User: The target is the protein annotated "MetA-pathway of phenol degradation".

Target sequence: MRKTALYSAIVVAGVSVSSGALASEWKYTLGTDISSGDYGDSAETEIVSTPFTASYSPSDKWTFKASMPFVQIEGPGGVVPGGDGGVVVGRGNGNGLGNGGQQTQETEIYSESGLGDLWLTGTYSLEPVAERWFFDLSAKYKVPTADEEKGLGTGEADYSLQAEVFTVAGNFTPFATVARKFKGDLPESEIKDVWYMSVGSGYTLTENNSVGLSLDYQQATTDTSDPSTELFGYFNHKLNNQWSAMAYAYMGLADGSPDQGFGFQLSYRPGN

Starting nanobody, numbered sequentially like the target: EVQLVESGGGLVQAGGSLRLSCVASGIGASTEFMAWYRQPPGNERDWVATIYKSFTYYADSVKGRFTVSRDNAKNTLYLQMNSLEPEDTATYYCWDAFLNIWGQGTLVTVSS

Folding the sequences together gives this model.
Amino acid sequence: MRKTALYSAIVVAGVSVSSGALASEWKYTLGTDISSGDYGDSAETEIVSTPFTASYSPSDKWTFKASMPFVQIEGPGGVVPGGDGGVVVGRGNGNGLGNGGQQTQETEIYSESGLGDLWLTGTYSLEPVAERWFFDLSAKYKVPTADEEKGLGTGEADYSLQAEVFTVAGNFTPFATVARKFKGDLPESEIKDVWYMSVGSGYTLTENNSVGLSLDYQQATTDTSDPSTELFGYFNHKLNNQWSAMAYAYMGLADGSPDQGFGFQLSYRPGN
Amino acid sequence: EVQLVESGGGLVQAGGSLRLSCVASGIGASTEFMAWYRQPPGNERDWVATIYKSFTYYADSVKGRFTVSRDNAKNTLYLQMNSLEPEDTATYYCWDAFLNIWGQGTLVTVSS
Repeated sequence: MRKTALYSAIVVAGVSVSSGALASEWKYTLGTDISSGDYGDSAETEIVSTPFTASYSPSDKWTFKASMPFVQIEGPGGVVPGGDGGVVVGRGNGNGLGNGGQQTQETEIYSESGLGDLWLTGTYSLEPVAERWFFDLSAKYKVPTADEEKGLGTGEADYSLQAEVFTVAGNFTPFATVARKFKGDLPESEIKDVWYMSVGSGYTLTENNSVGLSLDYQQATTDTSDPSTELFGYFNHKLNNQWSAMAYAYMGLADGSPDQGFGFQLSYRPGN
Repeated sequence: EVQLVESGGGLVQAGGSLRLSCVASGIGASTEFMAWYRQPPGNERDWVATIYKSFTYYADSVKGRFTVSRDNAKNTLYLQMNSLEPEDTATYYCWDAFLNIWGQGTLVTVSS
């Protein structure tokens, strides 16, 4: 399963470097992400995720986030990567199809929607190395709030540890991310802990506009799925000192079947 | 357009103090990642100090004498210069690292 876990990581990783948090501030983000892919199956899975995120930085060193998505999924069921590094499963407690197997029956298409899992993130900004390399360490925790019986989540907690580094070279802001993601298991499927890696750069076009690209990799989440490799691109626009917007798109590179997605975010910083 | 405007330069006797200001104005202005540079007469522009979030860094020649700080409410970067020496005579510039833009500079002259 190649797209949902990578899509989750891309959304989180790609935004944090370019905007820079100010001390003692709140930030609220409403986004939507639309993705589709076959994930090695004969039918497409379509996922629309609409997260709301509240971010609080009590100082220049600490940032805390809480994110709750509303998720809409349509597809043949089975275990697919969920938003923000989770796993989305079909009906019947995450083992996928409702008809007792795929060997002799036509694939059914299921549609489910509901609130997803709550994600909590803590980030600490380290003292820069050699006065030019800037590191952030993060821990993320998935509270299993999604309706497991609808297949919107696994019912298990997940967590991850992440390190990100960036620097500035003229208009470029090169960055790299590595994370270890620890996933809860399903009763009928083995979900593996995985490594995630991303490298890329932002580029400042004007004082209000920036773009960026990254190449993102994640190990397979199950023995029967493939690792994912994706190209991620974004455009960020500051409307004023309080409002900013981002549009992005991504595509899979690791399989002959194209998987792709795009999304938008609108962010608000009160007090500016 | 984001503009950086330095002020606070002038003539001061050796051992004296000055405080420079750099006001960042315009849509997109920020003081999150900024630096001070200086250009002595007839010489290249030299790095003086950097601020990123709450982290500060100084060139060896100014450590202990200069302090960089900011006021986020005013979008203003400061350079407090104490124990000034004639070698500190230069035009001082602020620089925004994310936008890669420079101010116009403010002249500091330290007399012996």

Reply: Every structure and every change in binding here is computed, not measured.

User: What happens with nanobody mutations E to I at position 32, K to R at position 53 and Y to L at position 57?

Reply: Predicted affinity falls sharply, so the starting design remains the incumbent. Originally, binder E32 and K53 hydrogen-bond to the target's A21 backbone and S125, respectively, while Y57 rests against target P128 and E131. The variant has no reliable pose, and no single mutation can be blamed.

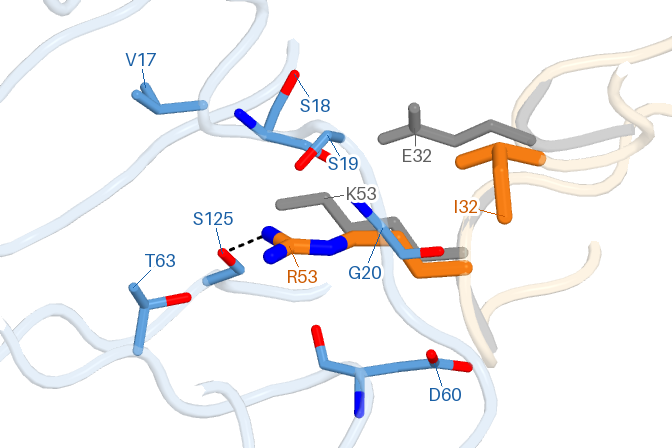
K to R at position 53 and E to I at position 32, old side chains gray and new orange, with target G20, D60 and S125 in blue. Only one of the repeated predictions is pictured each time, with dashes for its possible hydrogen bonds; the text counts only contacts that most of the models share.

User: And I to V at position 27 with Y to W at position 52?

Reply: Predicted binding is weaker, and neither is kept. Binder I27 touches target N240, and Y52 meets target F134 and F166. Tryptophan may be too bulky there, but the variant's placement is uncertain.

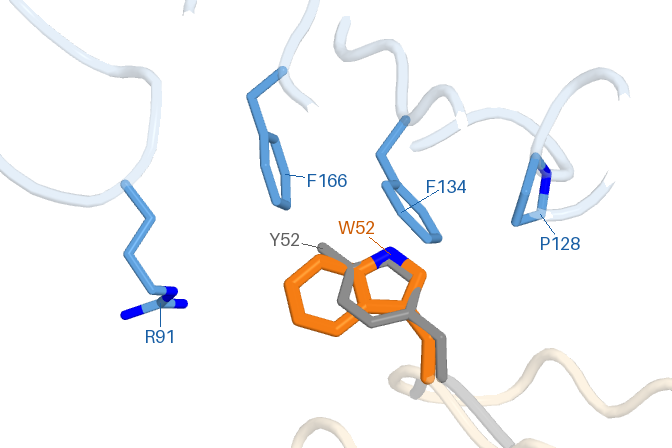
Y to W at position 52, with target P128, F134 and F166.

User: What about S to T at position 54?

Reply: Predicted affinity decreases, so serine stays. This CDR2 residue lies against target D60, hydrogen-bonding through its own backbone. Threonine's extra methyl might crowd that spot, though no dependable structure shows it.

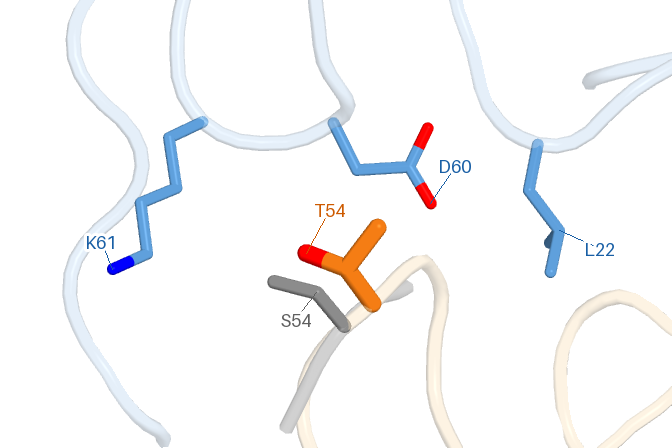
S to T at position 54, with target D60 and K61.

User: Y to I at position 57?

Reply: Predicted affinity rises, making this the incumbent. Isoleucine keeps tyrosine's contacts with target P128 and E131. Elsewhere, binder W47 reaches E131, while binder F98 loses target V168. A smaller hydrophobic side chain may let the framework settle closer.

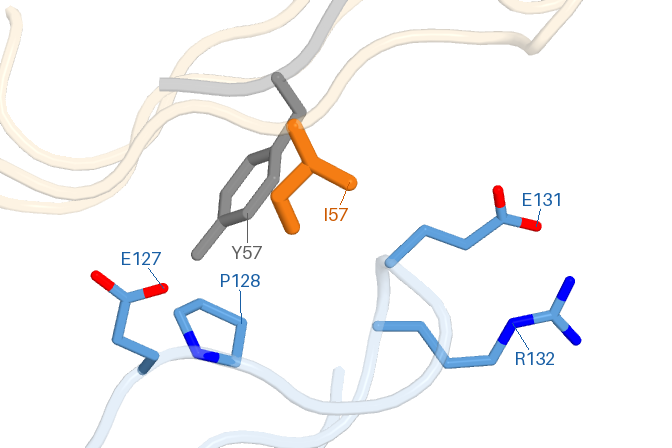
Y to I at position 57, with target P128 and E131.

User: How about F to N at position 33 and I to N at position 57?

Reply: Predicted binding is much weaker, and the incumbent stands. Its F33, in CDR1, covers target F134 and V168, while its I57 meets target P128 and E131. Polar asparagines probably replace that packing poorly, although their contacts are unresolved.

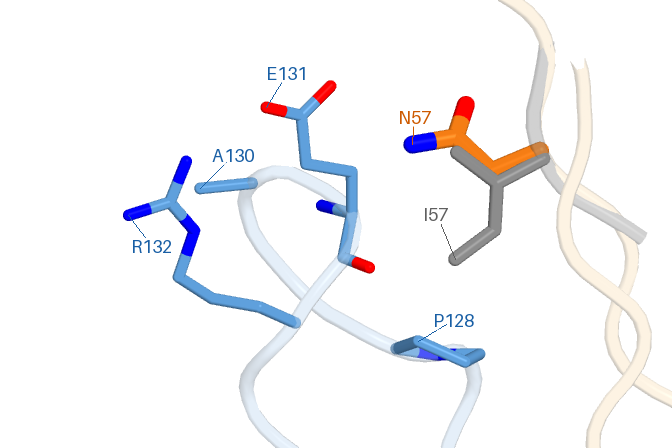
I to N at position 57, overlaid on the earlier pose, with target P128 and E131.

User: G to M at position 28, Y to L at position 52 and F to L at position 55?

Reply: Predicted affinity falls steeply, so all are dropped. The binder's G28 backbone hydrogen-bonds to target K238 and N241, Y52 meets the target's phenylalanine pair, and F55 spans target K61 and S125 through P128. Losing two rings plausibly costs packing, but the variant cannot be placed reliably.

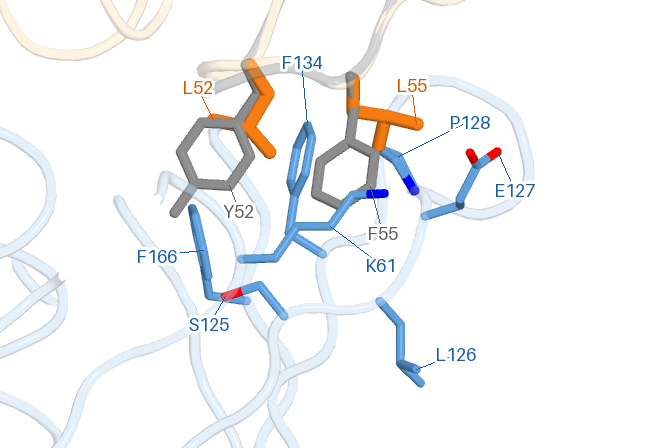
F to L at position 55 and Y to L at position 52, overlaid on the earlier pose, with target L126, P128 and F134.

User: G to S at position 28, S to G at position 54 and A to Y at position 97?

Reply: Predicted affinity increases greatly, and this becomes the incumbent. In CDR3, A97 only grazes the target, whereas Y97 lies against target F134 and V168 and hydrogen-bonds to the E131 backbone. Binder S28 trades bonds to target K238 and N241 for one to the E207 backbone, and G54 gives up the bond to target D60. Binder Y52 and I57 gain target P128 and E127, respectively. Filling out the hydrophobic patch may help, but no mutation earns the credit alone.

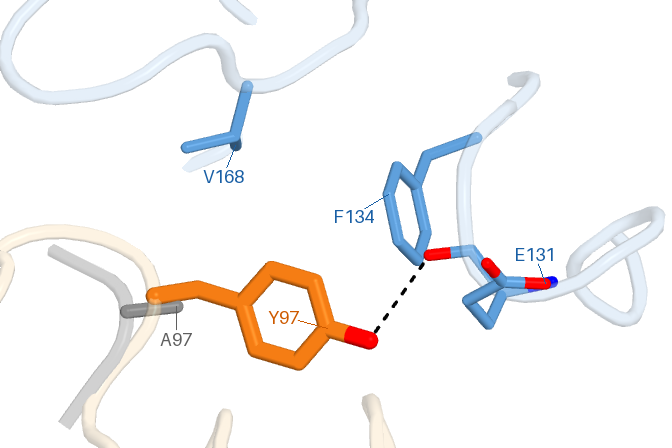
A to Y at position 97, with target E131, F134 and V168.

User: What comes of Y to R at position 97 and N to V at position 100?

Reply: Predicted binding is far weaker, so neither carries forward. The new contacts are uncertain. Arginine would bring charge to tyrosine's hydrophobic patch, and valine's side chain cannot reproduce the bond that binder N100, resting on target G170, makes with N171.

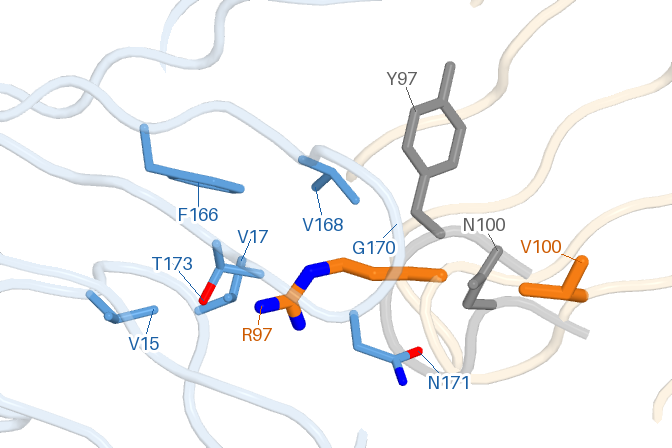
Y to R at position 97 and N to V at position 100, overlaid on the earlier pose, with target V168, G170 and N171.

User: F to R at position 55?

Reply: Predicted affinity decreases sharply, and phenylalanine stays. Its ring covers target K61 and S125 through P128. No trustworthy pose emerges with arginine, whose flexible, charged side chain presumably fits that surface poorly.

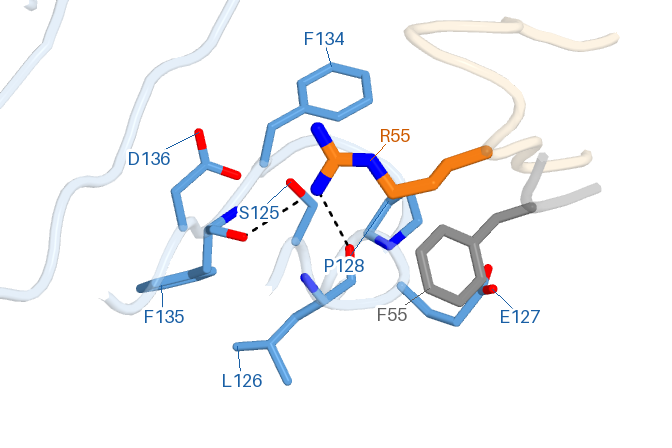
F to R at position 55, with target S125 through P128.

User: Y to I at position 52 with G to R at position 54?

Reply: Predicted binding is much weaker, leaving the incumbent unchanged. The pose shifts: I52 retains target F134 and F166 but swaps P128 for V168. Where G54 hardly reaches the target, R54 hydrogen-bonds to target T63, S125 and the backbones of S59, D60 and W62. Those added bonds don't explain the decline; the lost ring or altered pose might.

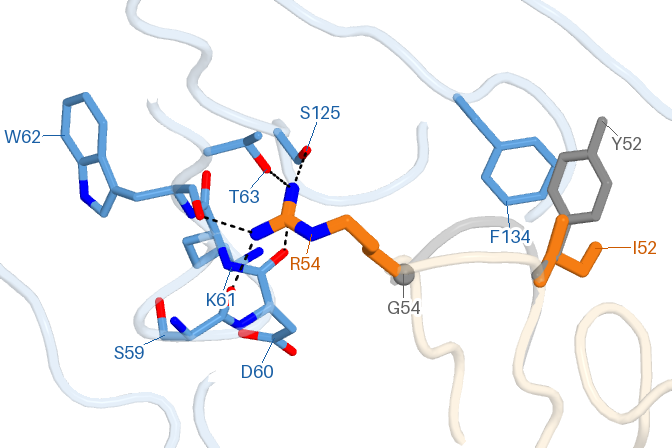
G to R at position 54 and Y to I at position 52, the old binder overlaid on the new pose, with target D60, S125 and F134.

User: I to G at position 57 and N to G at position 100?

Reply: Predicted affinity falls a long way, and both are discarded. Glycines remove the side chains touching target E127, P128 and E131 and bonding to target N171. They may also loosen the binder, though its placement is unclear.

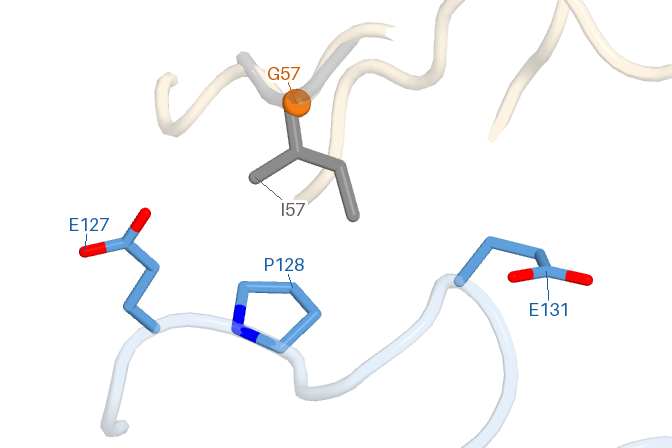
I to G at position 57, overlaid on the earlier pose, with target E127, P128 and E131.

User: And I to D at position 27 with S to Y at position 28?

Reply: Predicted binding is stronger, giving a new incumbent. In CDR1, D27 replaces isoleucine's contact with target N240 by hydrogen-bonding through its backbone to N241. Y28 loses serine's bond to target E207 but lies across E207, N208 and K238, hydrogen-bonding to N208. Tyrosine's ring and hydroxyl seem suited to this polar surface.

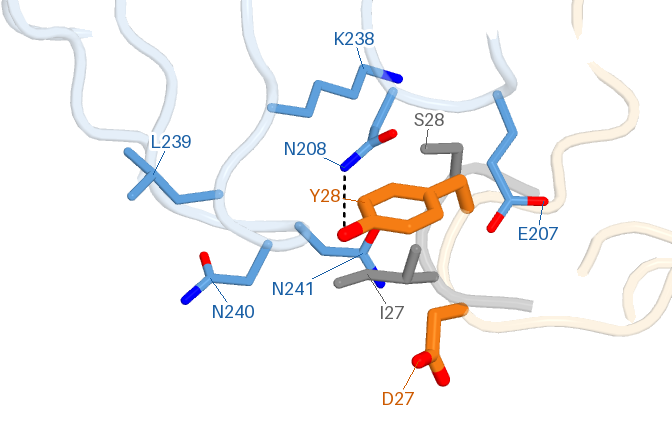
S to Y at position 28 and I to D at position 27, with target E207, N208, K238 and N241.

User: Y to L at position 52 and K to Y at position 53?

Reply: Predicted affinity decreases greatly, so the incumbent holds. The mutations remove the ring against target P128, F134 and F166, and the lysine that bonds to target S125 beside acidic D60. Either loss could matter, and the variant's geometry is too uncertain to say.

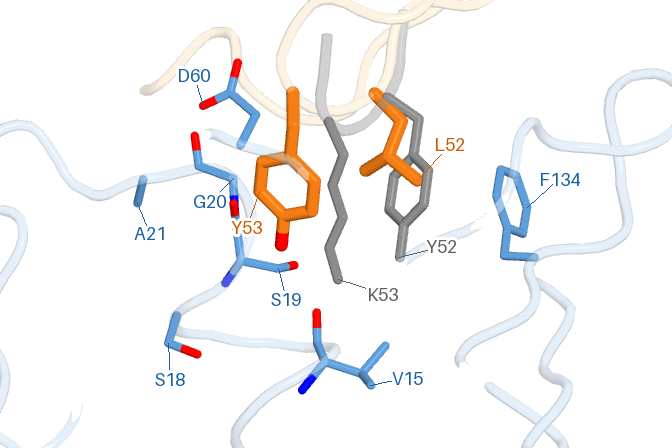
K to Y at position 53 and Y to L at position 52, overlaid on the earlier pose, with target D60 and F134.

User: Y to N at position 52?

Reply: Predicted binding is far weaker, and tyrosine stays. Of target P128, F134 and F166, asparagine reaches only F134. With tryptophan, leucine and isoleucine also appearing in losing combinations, this suggests a preference for tyrosine's particular size and shape.

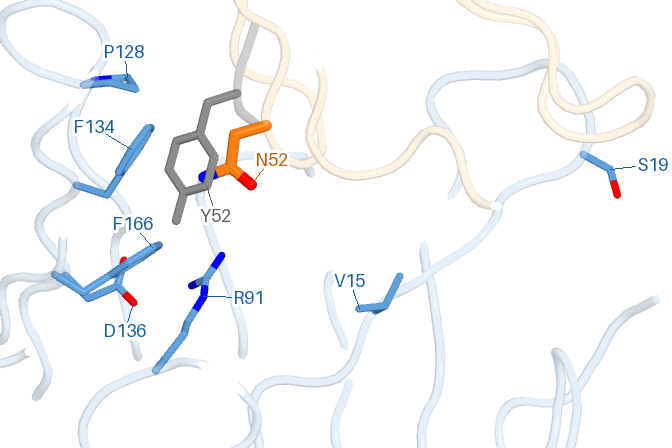
Y to N at position 52, with target P128, F134 and F166.

User: D to I at position 27?

Reply: Predicted affinity is essentially unchanged, so D27 is kept. Isoleucine loses the backbone bond to target N241 and merely brushes it. Since reverting costs so little, the earlier paired gain probably comes from binder Y28.

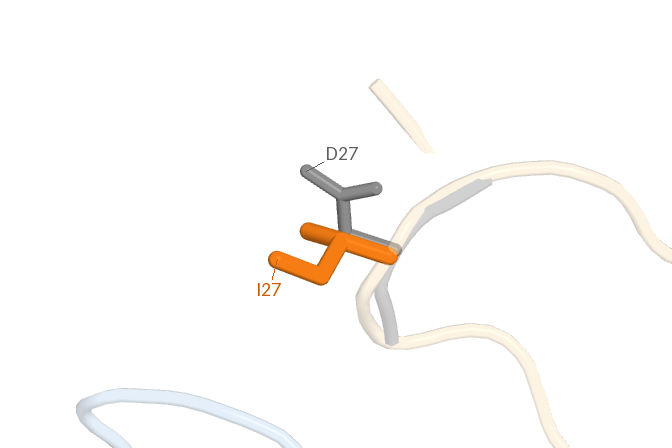
D to I at position 27, with no target residue close enough to draw.

User: Which design is best overall?

Reply: The incumbent, whose predicted binding is far stronger than the starting design's, carries D27, Y28, G54, I57 and Y97: EVQLVESGGGLVQAGGSLRLSCVASGDYASTEFMAWYRQPPGNERDWVATIYKGFTIYADSVKGRFTVSRDNAKNTLYLQMNSLEPEDTATYYCWDYFLNIWGQGTLVTVSS

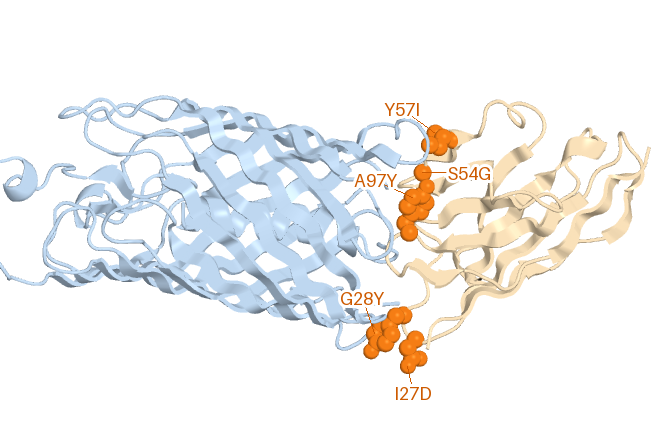
The final complex, target pale blue and binder pale orange, with side chains that differ from the start as orange spheres.

User: What does this target want from a binder?

Reply: The predictions favor aromatic coverage of the target's hydrophobic F134, F166 and V168, shared among binder F33, Y52, Y97 and F98. Along target S125 to E131, they favor phenylalanine at binder position 55 and a compact hydrophobic residue at 57. Tyrosine at 28 suits the polar edge at target N208. Binder K53 and N100 supply hydrogen bonds, and framework R70 forms a salt bridge with target D60, though none is tested alone. Position 27 accepts aspartate or isoleucine.

They disfavor asparagine at 52, arginine at 55 and threonine at 54. Combined mutations also caution against stripping side chains to glycine at 57 and 100, or trading aromatic packing for extra hydrogen bonds.